A leucine at the end of a helix marked the site on the target, a bacterial NADPH-dependent FMN reductase. The site also took in a helix bearing a proline, another leucine and a glutamate, and a loop with a lysine beside a valine. All structures and binding effects described here were inferred by computation, and none was observed in an experiment.

The target had the sequence: MKITIITGSAHKNGTTAYLTEQFIKGAEEAGHKIFRFDAAFKDVHPCIACEKCHGDAKVCVFKDDMTELNPHLLESDAIVLISPIYYYDINAQLKTVIDRFYANDALLHGGKKAVLMLTMADDTIESAEGALASFKGMTNFLEWDVAGTVVGVNCWTLDMLKKTDYPEKAYQLGKSL

The starting design, a helical minibinder of 71 residues, was: VSEAERRRRRRRERALEELRRYVRFARRLIRGGARSEDDRELLEYYLRMIAIVARLLAKRGVPPEVIAAAL

Backbone model:
């Protein structure tokens, strides 16, 4: 199947990046095709609620890196969202991309699997409850089937993450899609 | 008719409406001459979206003749 991965982290070699790589390893071993979009390193303007995509122009007013993402977003069989927890939610870079789904909202309903992977310094899973609830709301609205989640608690550093089973869980989740 | 079947039908109908909208906007640009660089880029965008939505409709089981009629 075709899989689009959207990551929020601004750290190319951090905990989020490592989980992403383990997921990709498992998914590619299963024969899936991966498109990876690292939002923090892309030019994506926040949605400004102008409604031109639903009205007179049928296109977003911004000529930015959503142009690269949108074909993959529409045609993929699975969407994987990967973020650090910043202030009890997914980070701003990932949320900015998600808000831009609105331009293609009518086309995004159904026919997709969804995965969420999170990393956080806090050692209590309750600190991820906001992000998990938002993911549940979004996937219910879009009629996407949740295939799994990985919530990496108590992971301040890459070395701490590597001592956990979260990388193996990410690998197996990618392989099992 | 089950609820899941009704949701699938509504999704197909919405996607077909989107296809018709892209076709309509592409035709408007063509009739207007598509004279600026911005107009040509926008026309290319609409044509790419038409191709994508047509593939989505086919993947969702919409017959080729129905897709063709929307073009």
């Amino acid at each position: 199947m075709k899989i689009t991965i959207i990551t929020g982290s601004a750290h190319k070699n951090g905990t989020t990046a490592y989980l992403t790589e383990q997921f990709i390893k498992g998914a590619e071993e299963a024969g899936h095709k991966i498109f990876r979009f690292d939002a923090a390193f892309k030019d994506v303007h926040p949605c400004i609620a102008c409604e031109k995509c639903h009205g007179d122009a049928k296109v977003c007013v911004f000529k930015d890196d959503m142009t690269e993402l949108n074909p993959h977003l529409l045609e993929s069989d699975a969407i994987v969202l990967i973020s650090p927890i910043y202030y009890y939610d997914i980070n701003a870079q990932l949320k900015t991309v998600i808000d831009r789904f609105y331009a293609n909202d009518a086309l995004l309903h159904g026919g997709k699997k969804a995965v969420l992977m999170l990393t956080m310094a806090d050692d209590t899973i309750e600190s991820a409850e906001g992000a998990l609830a938002s993911f549940k709301g979004m996937t219910n609205f879009l009629e996407w089937d949740v295939a799994g989640t990985v919530v990496g608690v108590n992971c301040w550093t890459l070395d701490m993450l590597k001592k956990t089973d979260y990388p193996e869980k990410a690998y197996q989740l990618g392989k099992s899609l | 008719v089950s609820e899941a079947e009704r949701r699938r039908r509504r999704r197909r109908e919405r996607a077909l409406e989107e296809l018709r909208r892209y076709v309509r906007f592409a035709r408007r640009l063509i009739r207007g001459g598509a004279r600026s660089e911005d107009d040509r880029e926008l026309l290319e965008y609409y044509l790419r979206m038409i191709a994508i939505v047509a593939r989505l409709l086919a993947k969702r089981g919409v017959p080729p003749e129905v897709i063709a009629a929307a073009l």

The binder's first helix lay along the target's Lys58, Ala106 and Leu107, the leucine in question, and reached Glu143. Its second helix crossed the target's Val59, Pro71, Leu74 and Glu75 and also met Leu107. Each mutant was made from, and compared with, the best design so far.

E41D/L56E was predicted to leave binding about unchanged. The shorter Asp41 gave up a salt bridge to the target's Lys63, while Glu56 lost the leucine's contact with Leu107 and only grazed Leu74 and Glu75. The binder's Tyr46 and Arg60 also lost hydrogen bonding, but new bonds from Arg21 to the target's loop backbone and from Tyr22 to the target's Asn104 may have compensated. The mutations were not kept.

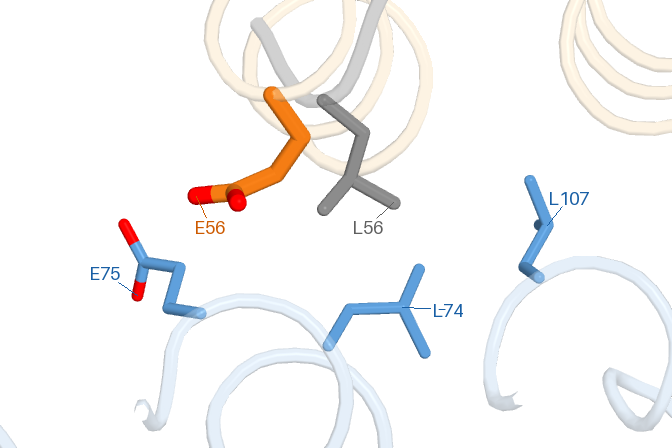
L56E is shown with the old side chain in gray, the new one in orange, and the target's Leu74, Glu75 and Leu107 in blue. Only one of the repeated predictions is pictured each time, with dashes for its possible hydrogen bonds; some don't hold up in repeat predictions, and the text doesn't count them.

L42A was predicted to impair binding. Leu42, on the second helix, had rested against the target's Val59, whereas alanine made no lasting contact. A methyl group was probably too short to cover that nonpolar side chain.

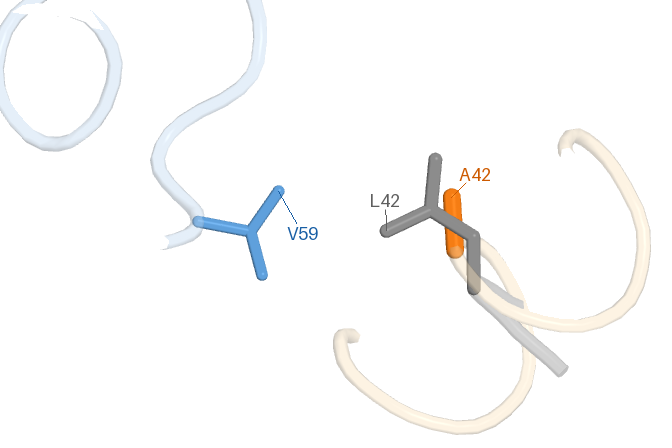
L42A is shown beside the target's Val59.

For R55L, the predicted effect was negative. The binder's Arg55 had formed a salt bridge with the target's Glu75, and leucine, shorter and uncharged, found no steady partner. This suggested that the acidic edge of the site was better met by a long, positive side chain.

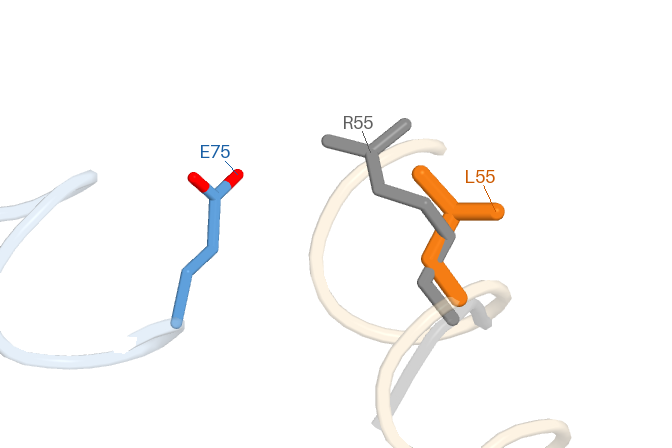
R55L is shown beside the target's Glu75.

I52Y/L56E was strongly disfavored by the calculation. Ile52 had sat against the target's Pro71, Leu74 and Glu75, and Leu56 against Leu107, but the mutant could not be placed reliably on the target. Because L56E had been tolerated in another pairing, crowding by the tyrosine ring was the likelier cause, although I52Y was not tested alone.

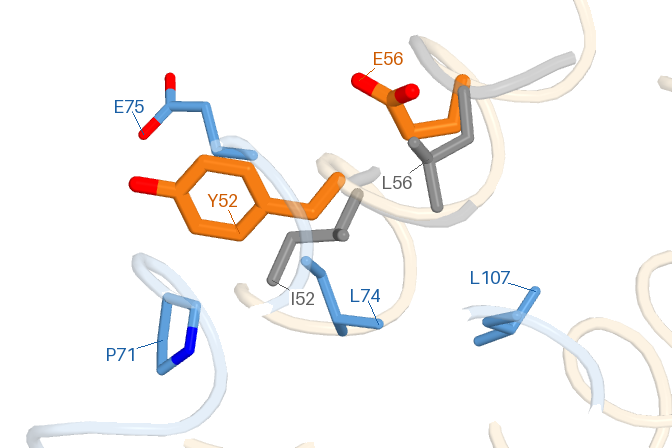
I52Y and L56E are shown with the target's Pro71, Leu74, Glu75 and Leu107.

V53Y/R60Y was predicted to be very damaging. The binder's Val53 had touched the target's Leu107, while Arg60 had hydrogen-bonded to the backbone of Leu107 and His109. No dependable arrangement of the complex emerged. A ring at position 53 may have been too large, and one at 60 a poor substitute for arginine's flexible hydrogen-bond donor, but these effects could not be separated.

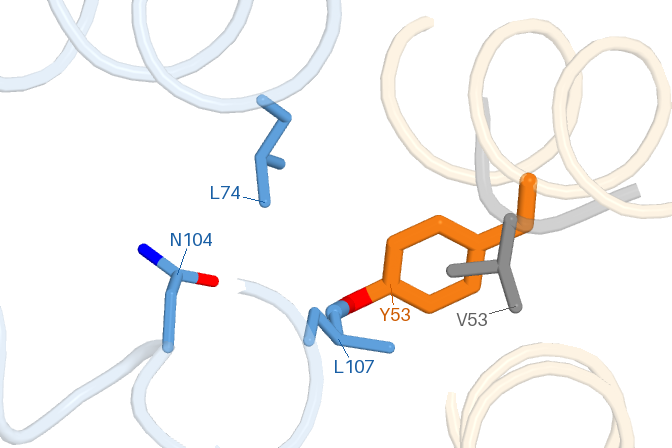
V53Y is shown with the target's Leu74, Asn104 and Leu107.

R21I/L56A was predicted to impair binding severely. The binder's Arg21 had lain against the target's Lys58 despite their like charges, and Leu56 had covered Leu107. The mutant's position was too uncertain for new contacts to be read. Any relief of repulsion was apparently outweighed by the loss of the arginine's reach, the leucine's nonpolar bulk, or both.

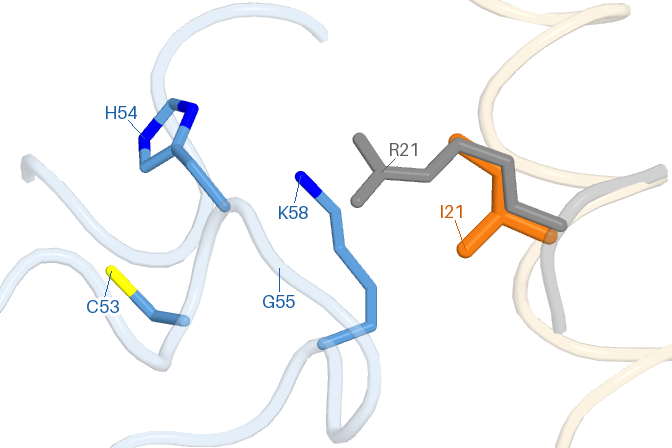
R21I is shown with the target's Cys53, His54, Gly55 and Lys58.

Y45H/L56F was predicted to be harmful. It put a smaller, more polar ring where Tyr45 had met the target's Val59, and a rigid aromatic ring where Leu56 had met Leu107. Either could have spoiled a nonpolar fit, but with no trustworthy model of the complex the cause stayed open.

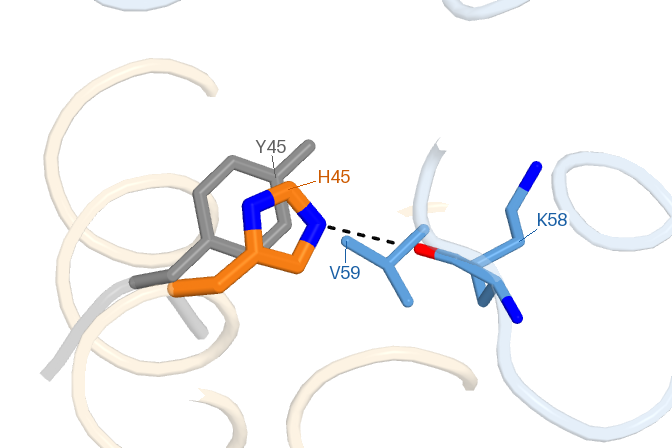
Y45H is shown with the target's Lys58 and Val59.

The predicted effect of Y45W/I52R was strongly negative. Tryptophan enlarged the side chain facing the target's Val59, and arginine brought length and charge to the largely nonpolar patch at Pro71 and Leu74. Although the target's Glu75 offered a possible partner for that charge, no convincing binding mode was found. Excess bulk at either position was a plausible reason, and the starting design remained the best so far.

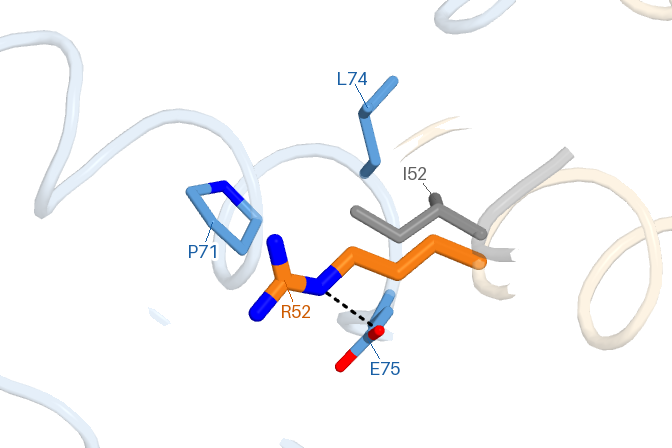
I52R is shown with the target's Pro71, Leu74 and Glu75.

I52V was predicted to improve binding. Valine, one carbon smaller, stayed against the target's Leu74 and Glu75 but let go of Pro71. The binder's Tyr45 now reached the target's Thr67 and hydrogen-bonded to Asn70, and Tyr22 bonded to Asn104, while Tyr46 parted from Ala57. The smaller branched side chain may have let the second helix settle more comfortably against the target's helix. I52V was carried forward.

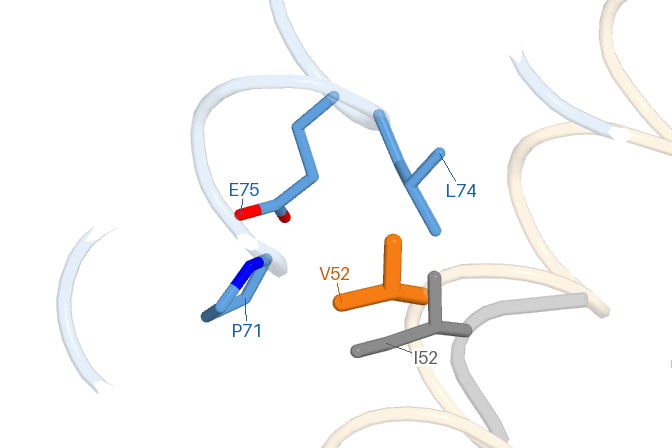
I52V is shown with the target's Pro71, Leu74 and Glu75.

R14N was predicted to be harmless, with no real gain over the I52V design. At this position on the first helix, arginine and asparagine alike only brushed the target's Ala106, which probably explained the indifference. The binder's Leu56 picked up contact with Leu107 in this model, but the mutation was not retained.

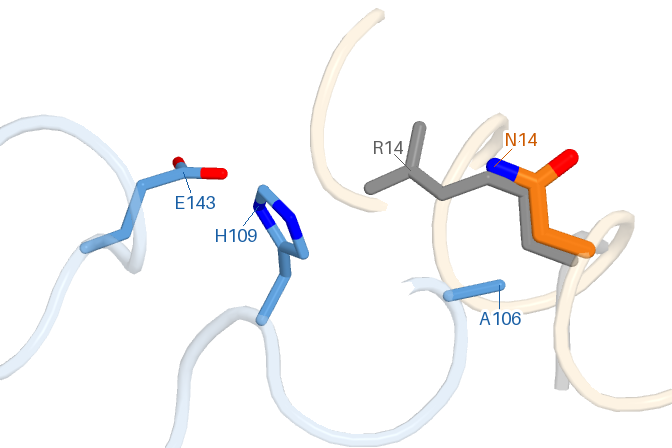
R14N is shown with the target's Ala106, His109 and Glu143.

R7K/R14N was neither favored nor disfavored by the calculation. The binder's Arg7 had lain against the target's Glu143 in a salt bridge, whereas lysine scarcely reached it, and position 14 again only skimmed Ala106. That peripheral bridge therefore seemed to contribute little, as is common for charge pairs exposed to water. Neither mutation was kept.

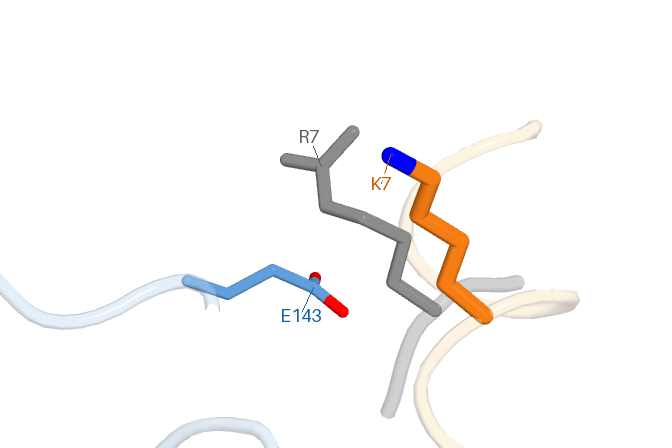
R7K is shown beside the target's Glu143.

E18V/F25L was predicted to be highly advantageous. On the first helix, Glu18 had formed a salt bridge with the target's Lys58 while lying against the nonpolar Ala106 and Leu107, and valine kept only the contact with Leu107. Phe25 had covered the target's Asp56, Ala57 and Lys58, whereas leucine made just a glancing contact with Val59.

The binder also shifted on the target. Its Arg7 and Arg11 lost their salt bridges to Glu143, Arg11 moved from Gly110 to Ala106 and hydrogen-bonded to His109, and Arg14 bonded to the backbone of Cys53. Removing a charge beside Leu107 and a large ring from the loop may together have allowed a better seating, though neither mutation could be credited alone. Both joined I52V in the best design so far.

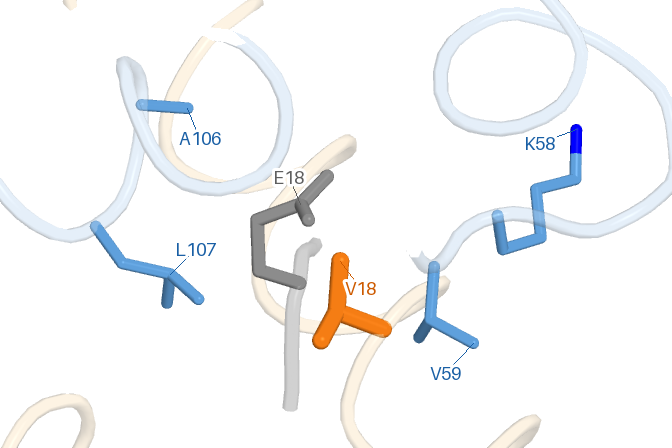
E18V is shown with the target's Lys58, Val59, Ala106 and Leu107.

L42A, made on this new background, was predicted to be tolerated, with little change either way. Leu42 now lay against the target's Lys63 instead of Val59, and alanine again had no stable partner. Contact with a flexible lysine was presumably worth less than covering a valine, which would explain why the same mutation had been disfavored earlier. Leu42 was retained.

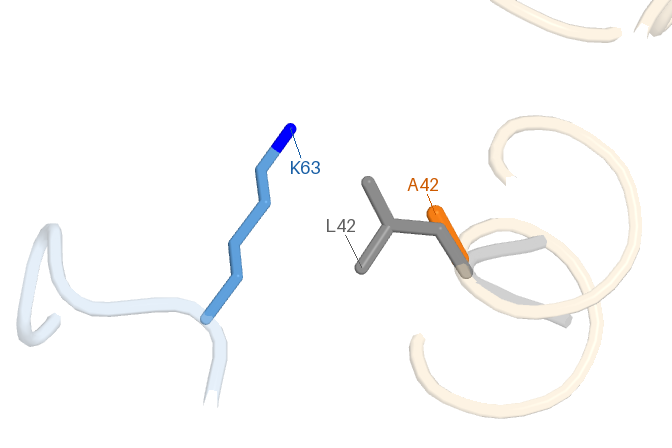
L42A is shown beside the target's Lys63.

Y22A was predicted to be very harmful. The binder's Tyr22 had covered the target's Val59, and alanine held no persistent contact. On the second helix, Met49 gained the target's Leu74 while Val52 lost Pro71. As with the first L42A mutant, uncovering Val59 appeared costly.

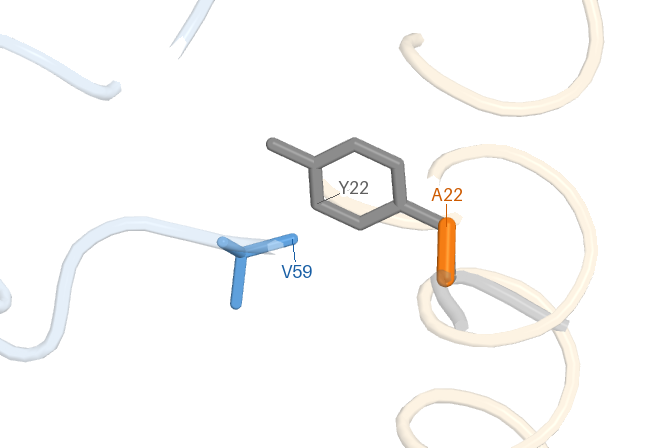
Y22A is shown beside the target's Val59.

The calculation strongly disfavored Y22F/M49L. Phe22 still met the target's Val59 and also touched Lys58, but where Met49 had fitted against Asn70 and Pro71, leucine only grazed Val59, Pro71 and Leu74. The binder shifted, regaining the Glu143 salt bridges and losing the hydrogen bonds from its Arg11 to His109 and its Arg14 to Cys53. The tyrosine hydroxyl, the flexible methionine or both may have supported the previous seating. The mutations were discarded.

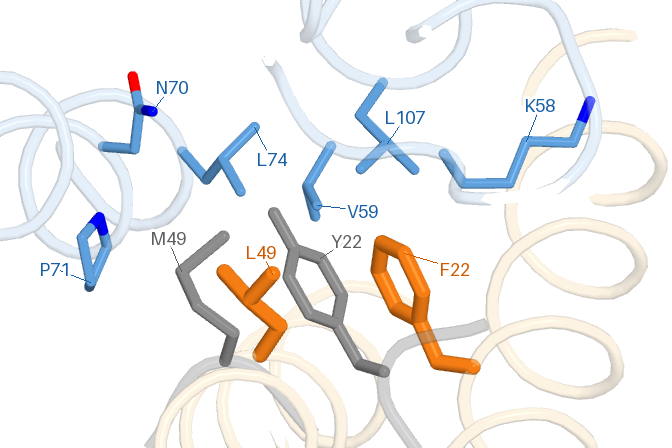
M49L and Y22F are shown with the target's Lys58, Val59, Asn70, Pro71, Leu74 and Leu107.

The best design overall was thus E18V/F25L/I52V, which had a confidently modelled interface and was predicted to bind far better than the starting design.

Its sequence was: VSEAERRRRRRRERALEVLRRYVRLARRLIRGGARSEDDRELLEYYLRMIAVVARLLAKRGVPPEVIAAAL

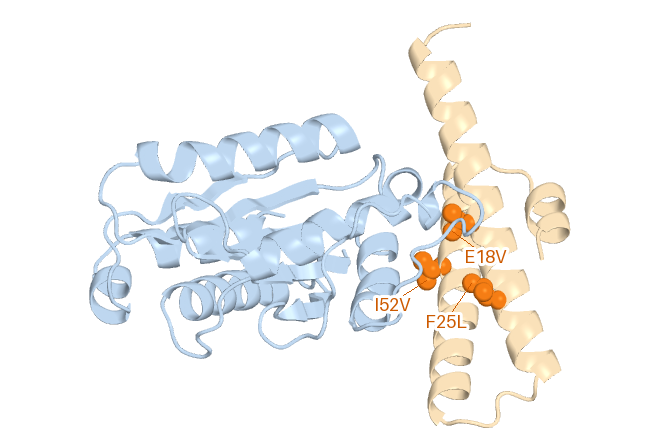
The final complex is shown with the target in pale blue, the binder in pale orange, and the side chains changed by E18V/F25L/I52V as orange spheres.

Taken together, the predictions favored a binder that covered the target's nonpolar residues with closely sized side chains. The target's Leu107 was met by the aliphatic Val18, Val53 and Leu56, and its Pro71 and Leu74 by a small branched residue at position 52, where valine was preferred to isoleucine. The target's Val59 appeared to need a substantial partner, finally Tyr22, while the binder's Tyr45 and Met49 lay against Asn70 and Pro71. Valine at 18 and leucine at 25 were favored as a pair.

Around this center, the favored design used long polar side chains: Arg55 paired with the target's Glu75 and Glu17 with Lys58, Arg11 bonded to His109, and Arg14, Arg21 and Arg60 bonded to the target's backbone. Of these, only Arg55 was shown by a single mutation to matter to the prediction, and salt bridges to the target's Lys63 and Glu143 appeared dispensable. The predictions argued against shortening whichever residue covered Val59 or replacing Arg55 with a nonpolar residue. Less certainly, since these mutations came in pairs, they disfavored bulky side chains at 52 and 53, other rings at 45, and the joint replacement of Tyr22 and Met49.